# An antibody Fv against the flagellar chaperone FliS

The starting design is an antibody Fv whose heavy chain (HC) and light chain (LC) lie across a mostly helical face of FliS, a bacterial flagellar secretion chaperone. The structures and the effects on binding described here are all computational predictions, not experimental measurements.

Target: MLCSKQQALYAYTQTRISSIEHPLDPIIMLYESSIEALGKAVEAIREKDIQRKIRYIDKAIAILEGLLSSLNTEVGGEIALNLQELYLYMIKELTTANIKNDTAKVEHVTTLLKELKEAWTQIRLEFKSNQ

Starting design: VH: EVQLQESGPSLVKPSQTLSLTCSVTGDSDLIFLWSWIRKFPGNKLEYMGYIRDEGYPYYHPSLKSRISITRDTSKNQYYLQLNSVTTEDTATYYCASLLVRVWGAGTTVTVSS VL: DIVLTQSPATLSVTPGDSVSLSCRASQSRSKLLHWYQQKSHESPRLLIKYASILTSGIPSRFSGSGSGTDFTLSINSVETEDFGMYFCQQSNSNPSTFGGGTKLEIK

Backbone model:
């Protein structure tokens, strides 16, 4: 249990000390931004606004690629590897949704992102309370 | 649509500092990480490093002692400084988005006396 | 640093031929490997991301496959605009690294 939470934190821990007070805050902000973008993408699909749909799905994909590229799979262990696979899945699903205007796929990825954001938030709270 | 354009000197003398600017125009909301990449004579590409939106940089270990990547978000500009250049730093320098989805046009820099 | 070895260094073909370009990584990259094309006097352009995902706007004659250490870019029925340099890039480990390139040229 404790090893799993510590391993999750290591998935995004950098070797260089950051001036950021908590290392997960920028990660949680990226999750929030991607969730917001996907909500707007669903709206754009419903309004048949193809340009706004492409913009917002592409924004969410770019955020996922940033989260993926920031993973430290060498020290983050199995959790970092699982996150890598999950982000790749989400990128592929959103790529397909963008082609097919598939709101169900967009909403599925959004649900996964909300669940992950909640998990990161719990880890963030435990990290801060142990300081 | 996002466009990236490098600017700076085309000629720098050995031991000087190379300073390049990447100007970003268009919708930069889709870019969260800006990279500098260089292409040497002979077509070898080197990923020099990046800077994230929150200002957190990463540098290639071989360049770490002499490279600086910074930004000015009010100008939508990103900067490369490479100190103490030698002729081995002669290359075409590119700024690029994450995964190099969008590349600048490139600027060729020659390091020569 | 992760070394990417591209082969062959030069591949001479006639338009209409189908070709495969190889990229071999010194350590497993999972699927975090990408393919770029660079034509003369142009900036590189992303063709395939994450081993097999075709970038929007890239013709379907391009495809990618592989996982781990061995990756392949395939071009089904090469067209005259396809000649140029092809690079692979890994993004699994910092620093990100590129292969040495394969030159695709007309025979």
């Amino acid at each position: 249990m404790l090893c799993s939470k510590q391993q999750a934190l290591y998935a995004y821990t950098q070797t260089r000390i950051s001036s950021i007070e908590h290392p997960l805050d920028p990660i949680i902000m990226l999750y929030e931004s991607s969730i917001e973008a996907l909500g707007k993408a669903v709206e754009a699909i419903r309004e048949k606004d193809i340009q706004r749909k492409i913009r917002y799905i592409d924004k969410a994909i770019a955020i996922l690629e940033g989260l993926l590229s920031s993973l430290n799979t060498e020290v983050g262990g199995e959790i970092a590897l699982n996150l890598q696979e999950l982000y790749l899945y989400m990128i592929k699903e959103l790529t397909t949704a963008n082609i097919k205007n598939d709101t169900a796929k967009v909403e599925h990825v959004t649900t996964l992102l909300k669940e992950l954001k909640e998990a990161w938030t719990q880890i963030r709270l435990e990290f801060k309370s142990n300081q | 649509e996002v466009q990236l354009q490098e600017s700076g000197p085309s000629l720098v003398k050995p031991s000087q500092t190379l300073s390049l600017t990447c100007s970003v125009t268009g919708d930069s909301d889709l870019i969260f990480l800006w990279s500098w990449i260089r292409k040497f004579p002979g077509n070898k590409l080197e990923y020099m490093g990046y800077i994230r939106d929150e200002g957190y940089p990463y540098y290639h270990p071989s360049l770490k002692s002499r490279i600086s990547i910074t930004r000015d978000t009010s100008k939508n500009q990103y900067y490369l400084q490479l100190n103490s250049v030698t002729t081995e730093d002669t290359a075409t320098y590119y700024c690029a988005s994450l995964l190099v989805r969008v590349w600048g046009a490139g600027t060729t820099v020659t390091v020569s006396s | 640093d992760i070394v990417l070895t591209q082969s062959p260094a030069t591949l001479s073909v006639t338009p209409g031929d189908s070709v495969s370009l190889s990229c071999r990584a010194s350590q497993s990259r999972s699927k975090l490997l990408h393919w770029y094309q660079q034509k003369s006097h142009e900036s590189p352009r992303l063709l395939i991301k994450y081993a097999s995902i075709l970038t929007s706007g890239i013709p379907s004659r391009f495809s990618g496959s592989g996982s781990g250490t061995d990756f392949t870019l395939s071009i089904n029925s090469v067209e005259t605009e396809d000649f140029g340099m092809y690079f692979c890039q890994q993004s699994n480990s910092n620093p990100s690294t590129f292969g040495g390139g394969t030159k695709l040229e007309i025979k």

Numbering runs sequentially along each chain, not by an antibody scheme, and residues without an HC or LC label belong to FliS. HC Asp27 and HC Asp29 pair with Arg55, while HC Phe32 rests on Lys59, Ala62 and Ile63. Both chains meet at Glu65, which forms a salt bridge with LC Lys49, and the LC continues over Leu68, Leu88 and Ile91. Each mutant is compared with the reference, the best design up to that point.

## The HC loops and LC CDR1

What does HC Arg52Thr/Tyr59Phe/Leu98Ile do? HC Arg52 hydrogen-bonds to Ser70, HC Leu98 lies against Glu65, and HC Tyr59 has no lasting contact. The calculation strongly disfavors this mutant. It cannot be placed reliably on FliS, so there are no new contacts to examine. Losing the bond to Ser70 may matter, but no substitution can be singled out.

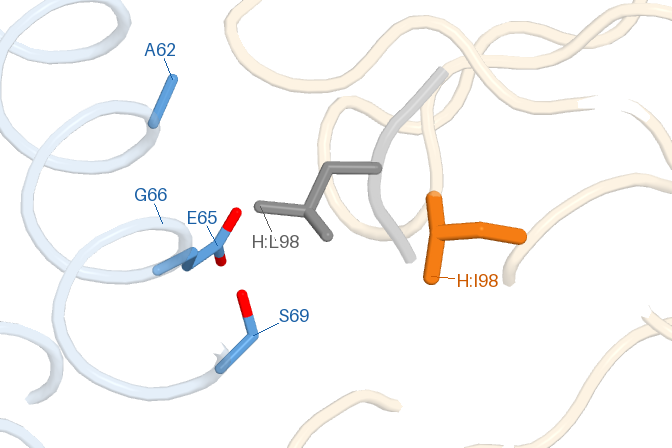
HC Leu98Ile near Ala62, Glu65, Gly66 and Ser69, with the old side chain gray, the new one orange and target residues blue. Each close-up shows one of several predicted models, with close polar atoms joined by dashes; the discussion ignores those that don't recur across predictions.

How does HC Asp53Phe/Leu99Asn with LC Leu32Met fare? HC Asp53 makes no steady contact, HC Leu99 touches Glu65, and LC Leu32 covers Leu68, Gln84 and Leu88. This mutant is favored and becomes the reference. HC Phe53 reaches Pro26 and the target's Leu30, HC Asn99 hydrogen-bonds to the Ala62 backbone while staying against Glu65, and LC Met32 keeps the leucine's partners. HC Leu30 loses touch with Asp58. The added nonpolar packing and the backbone bond are both plausible sources of the gain.

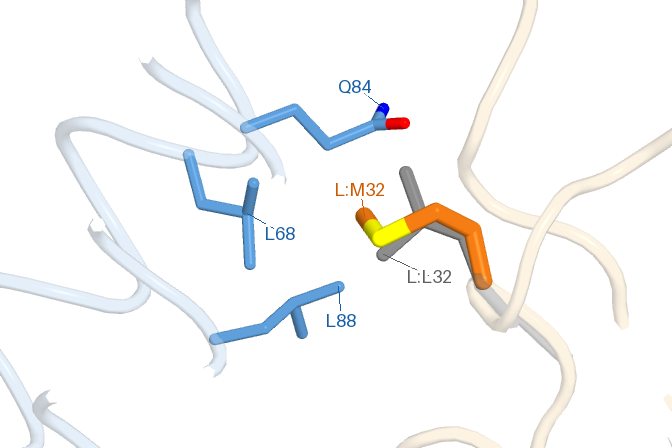
LC Leu32Met beside Leu68, Gln84 and Leu88.

What about LC Ser30Asp, where the serine now only grazes Gln84? It is disfavored, even though the aspartate hydrogen-bonds to Gln84. Bringing a negative charge near Glu85 may cost more than that bond returns.

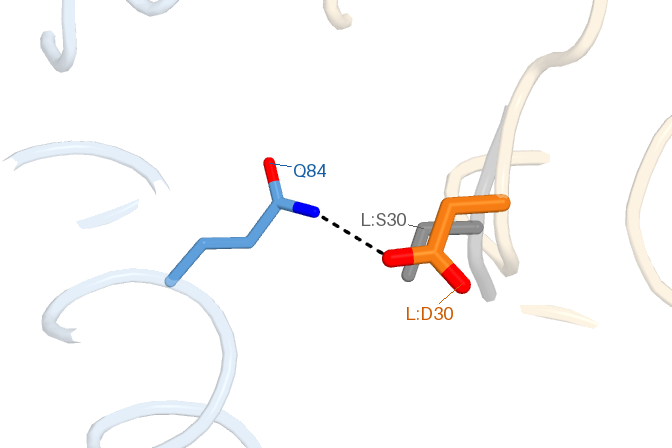
LC Ser30Asp next to Gln84.

## The edges of the site

Does HC Tyr56Phe alter anything, given that the tyrosine leans on Ile17? The calculation is indifferent, and the reference stands. The phenylalanine touches Gln14 and Arg16 instead, suggesting that the hydroxyl adds little here.

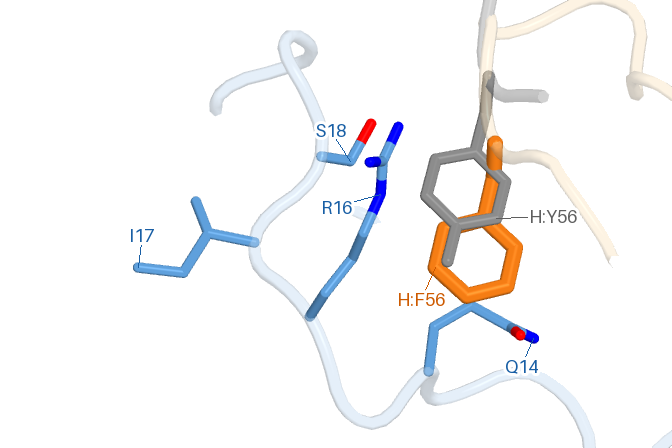
HC Tyr56Phe near Gln14, Arg16, Ile17 and Ser18.

What follows from HC Asp27Thr with LC Ile53Phe/Ser93Ala? HC Asp27 pairs with Arg55, LC Ile53 sits on Lys92 and Thr95, and LC Ser93 has no stable partner. The calculation disfavors the combination. Neither HC Thr27 nor LC Ala93 holds a contact, and LC Phe53 trades Thr95 for Ile91. The missing salt bridge could be responsible, as could the bulkier ring.

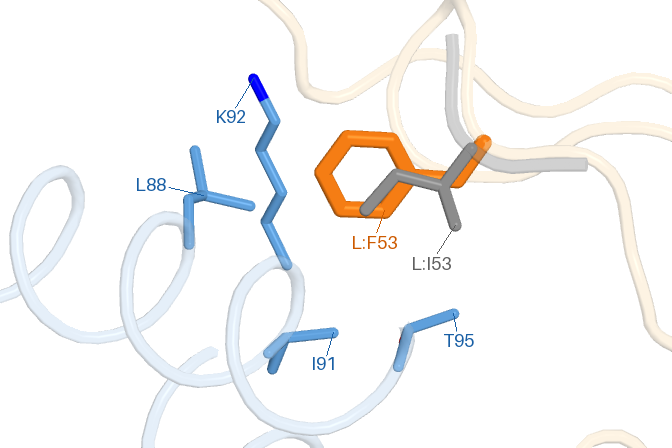
LC Ile53Phe among Leu88, Ile91, Lys92 and Thr95.

## LC CDR2 and the HC periphery

How is HC Asp27Tyr with LC Tyr50Arg received? The aspartate pairs with Arg55, and the original tyrosine spans Glu65, Leu68, Leu88 and Ile91. The mutant is heavily disfavored, with no dependable binding position. Arginine might complement Glu65, but its charge probably suits the nonpolar neighbors poorly, and the HC salt bridge is removed at the same time.

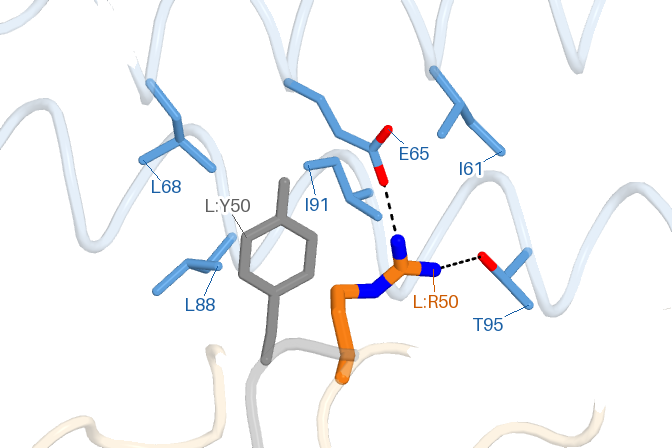
LC Tyr50Arg with Glu65, Leu68, Leu88 and Ile91 around it.

And HC Glu54Asp with LC Tyr50Phe/Ile53Ser? HC Glu54 touches Ile20, LC Tyr50 covers the patch between Glu65 and Ile91, and LC Ile53 meets Lys92 and Thr95. The calculation disfavors this by a wide margin. HC Asp54 moves to Pro26 and LC Ser30 gains a hydrogen bond to Gln84, but LC Phe50 loses Ile91 and LC Ser53 makes no steady contact. Thinner packing by LC CDR2 is a likely, though unisolated, cause.

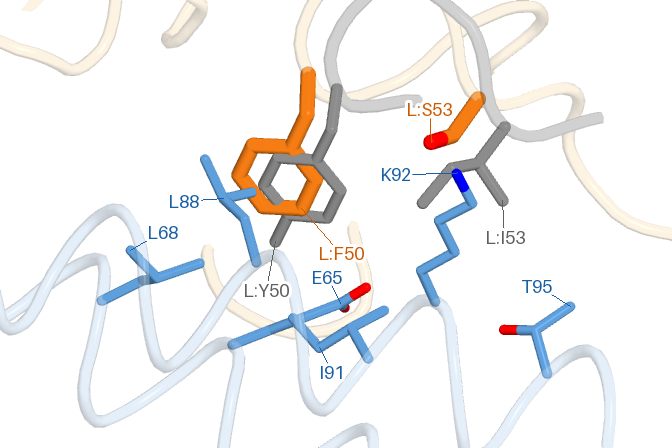
LC Tyr50Phe/Ile53Ser facing Glu65, Leu68, Leu88, Ile91, Lys92 and Thr95.

What does HC Tyr56Trp make of the tyrosine's contact with Ile17? It is neither favored nor disfavored, and is not kept. Tryptophan rests on the same residue, so a larger ring seems to find nothing more to grip.

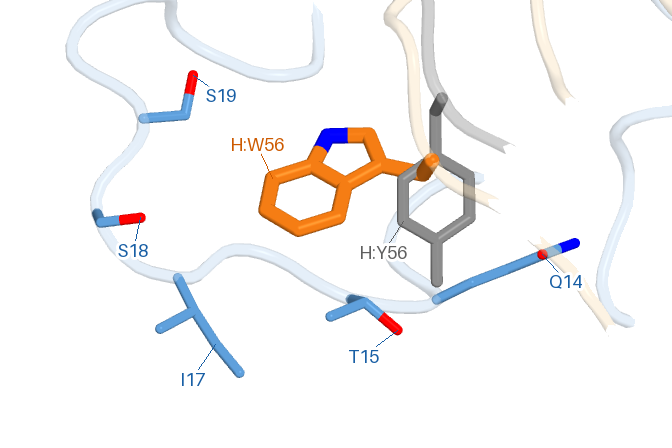
HC Tyr56Trp near Gln14, Thr15, Ile17 and Ser18.

Where does HC Asp27Tyr/Tyr56Lys with LC Tyr50His land? The outgoing residues contact Arg55, Ile17 and the patch between Glu65 and Ile91, respectively. This mutant is disfavored. HC Tyr27 lies against Arg55 without a salt bridge, and HC Lys56 hydrogen-bonds to Thr15. LC His50 bonds to Glu65 and keeps Leu88, but gives up Leu68 and Ile91. The new hydrogen bonds apparently fail to replace the lost packing and charge pairing.

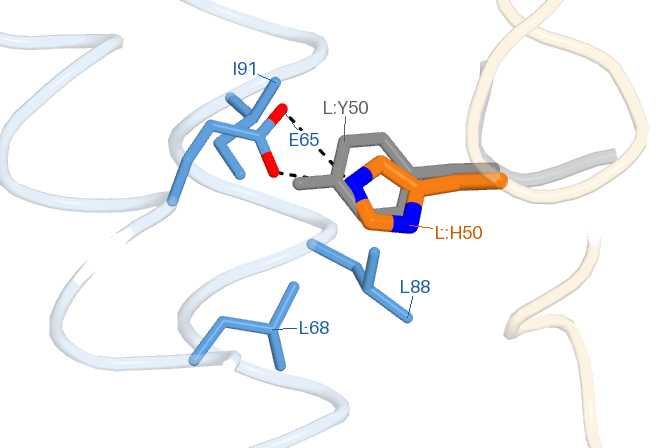
LC Tyr50His beside Glu65, Leu68, Leu88 and Ile91.

What happens with LC Tyr50Ser/Ile53Trp, which replaces the ring over Leu68, Leu88 and Ile91 and the side chain on Lys92 and Thr95? The calculation sharply disfavors it and gives no trustworthy arrangement of the complex. Serine is presumably too small to cover the nonpolar patch, although the tryptophan may also fit badly.

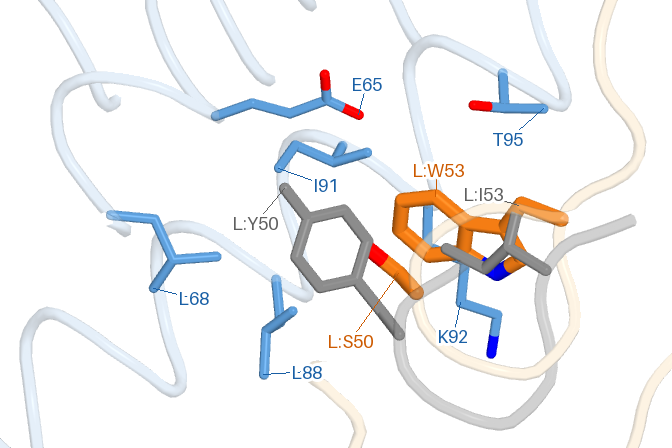
LC Tyr50Ser/Ile53Trp near Glu65, Leu68, Leu88, Ile91, Lys92 and Thr95.

How about HC Asp29Gly with LC Ser30Thr/Tyr50Asp? In the reference, HC Asp29 pairs with Lys59, LC Ser30 brushes Gln84, and LC Tyr50 lies on Glu65 and its nonpolar neighbors. The mutant is strongly disfavored. The Fv shifts, and LC Lys31 picks up a salt bridge with Glu85, while HC Gly29 and LC Thr30 hold no contacts. LC Asp50 retains only Leu88 as a packing partner and sits close to Glu65, where repulsion probably compounds the loss.

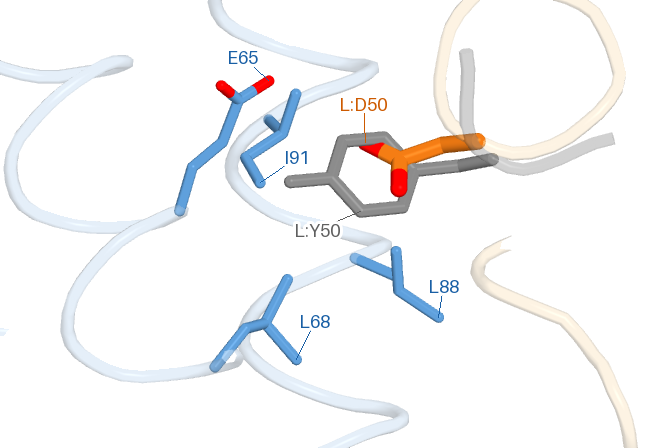
LC Tyr50Asp near Glu65, Leu68, Leu88 and Ile91.

## LC CDR3 and the central helix

What comes of LC Asn92Gln, at an asparagine that hydrogen-bonds to Gln84? The calculation favors it, and it is carried into the reference. Glutamine keeps that bond and also bonds to Thr73. Its extra methylene probably supplies the reach to link both target residues.

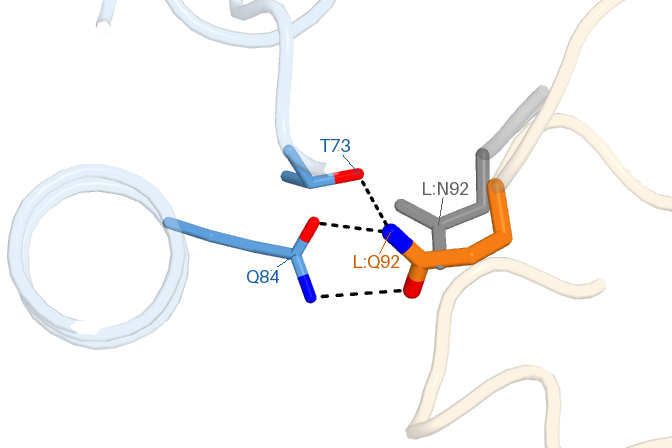
LC Asn92Gln with Thr73 and Gln84.

What is the effect of LC Tyr50Trp? In this reference the tyrosine hydrogen-bonds to Glu65 as well as packing against it, Leu68, Leu88 and Ile91. The substitution is disfavored. Tryptophan preserves all these contacts, but LC Met32 loses Leu88, so the larger ring may crowd its neighbor.

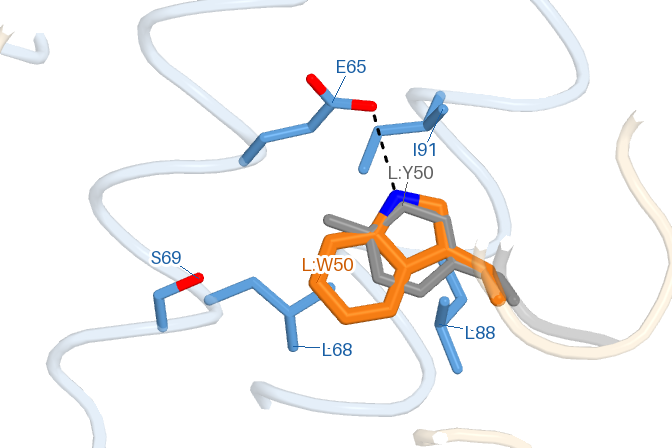
LC Tyr50Trp among Glu65, Leu68, Ser69, Leu88 and Ile91.

Does HC Leu33Asp matter, when the leucine just skims Ser69? The computed result is essentially unchanged, and the leucine stays. Aspartate finds no steady partner, which suggests that little depends on this side chain in this reference.

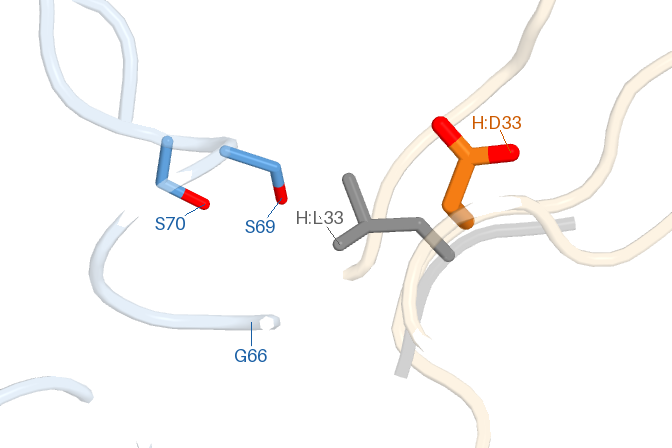
HC Leu33Asp near Gly66, Ser69 and Ser70.

## Around Gln84 and Glu85

What does LC Ser30Asn/Tyr50Arg/Ser52Arg bring? LC Ser30 lightly touches Gln84 and Glu85, LC Tyr50 bonds to Glu65 and covers the nonpolar patch, and LC Ser52 has no regular contact. The calculation is strongly against this mutant. LC Arg50 forms a salt bridge with Glu65, LC Asn30 meets Leu88, and LC Arg52 stays unengaged. The Fv also shifts, gaining HC contacts with Pro26, Met29 and Arg55, while LC Lys49 loses Glu65, LC Met32 loses Gln84 and LC Ile53 loses Lys92. The new salt bridge seems a poor exchange for the old one and the ring's packing.

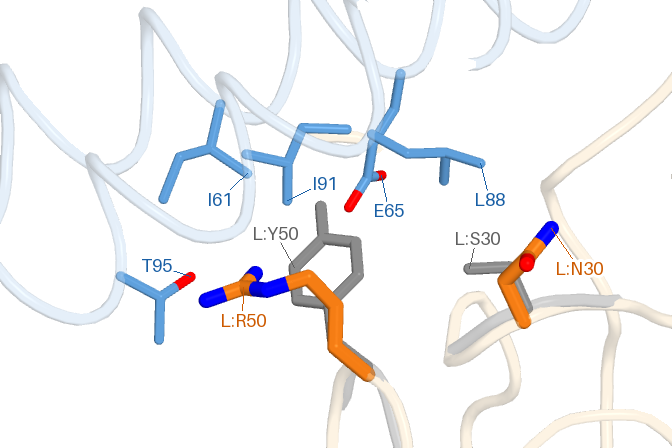
LC Ser30Asn/Tyr50Arg near Glu65, Leu88 and Ile91, with the old binder laid onto the new pose.

How does HC Glu54Asp with LC Ser30Arg compare? The glutamate now touches Ile17, and the serine sits at the fringe of Gln84 and Glu85. The pair is favored by the calculation and becomes the reference. LC Arg30 forms a salt bridge with Glu85, hydrogen-bonds to Gln84 and the Leu81 backbone, and packs along Leu81 and Glu85. HC Asp54 meets Pro26, HC Leu33 and HC Leu98 settle on Ser69, and HC Tyr56 touches Gln14. The arginine's network is an appealing explanation, but neither substitution is tested alone.

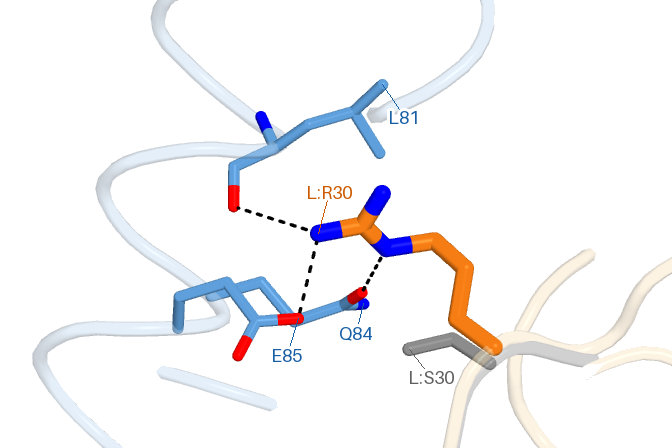
LC Ser30Arg beside Leu81, Gln84 and Glu85.

## The resulting complex

The best design overall carries HC Asp53Phe/Glu54Asp/Leu99Asn and LC Ser30Arg/Leu32Met/Asn92Gln. The calculation strongly favors it over the start and models its interface with confidence.

Final design: VH: EVQLQESGPSLVKPSQTLSLTCSVTGDSDLIFLWSWIRKFPGNKLEYMGYIRFDGYPYYHPSLKSRISITRDTSKNQYYLQLNSVTTEDTATYYCASLNVRVWGAGTTVTVSS VL: DIVLTQSPATLSVTPGDSVSLSCRASQSRRKMLHWYQQKSHESPRLLIKYASILTSGIPSRFSGSGSGTDFTLSINSVETEDFGMYFCQQSQSNPSTFGGGTKLEIK

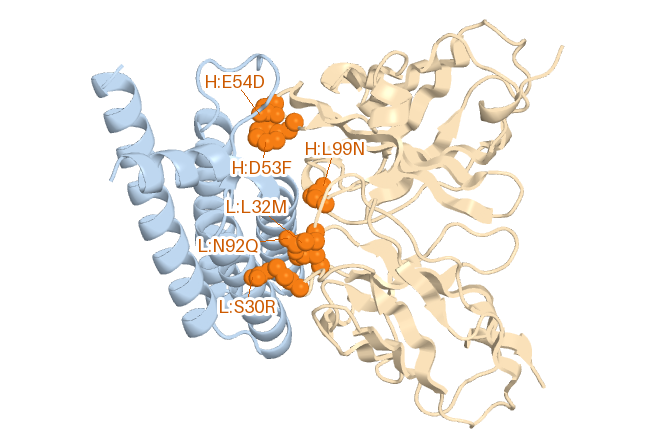
The whole final complex, with FliS pale blue, the Fv pale orange and the side chains that differ from the start as orange spheres.

## What FliS asks of a binder

The predictions favor tyrosine at LC 50, bonding to Glu65 and covering Leu68 and Leu88, supported by LC Lys49 on Glu65, LC Met32 on the leucines and LC Ile53 on Lys92. Every mutant replacing that tyrosine is disfavored, although only tryptophan is tested alone.

Around Gln84, they favor long polar side chains: glutamine at LC 92 to reach Thr73 and, on evidence from a combined mutant, arginine at LC 30 to pair with Glu85. On the HC, the preferred design has aromatic rings at 32, on Ala62 and Ile63, and at 53, on Pro26 and the target's Leu30, plus asparagine at 99 to bond with the Ala62 backbone. HC 56 accepts phenylalanine or tryptophan, and HC 33 tolerates aspartate.

The predictions argue against an acid at LC 30 and against smaller, charged or bulkier residues at LC 50. Removing HC Arg52, HC Asp27 or HC Asp29 is disfavored only alongside other substitutions, and the aspartates' salt bridges are not among the final design's contacts, so the importance of these residues remains uncertain.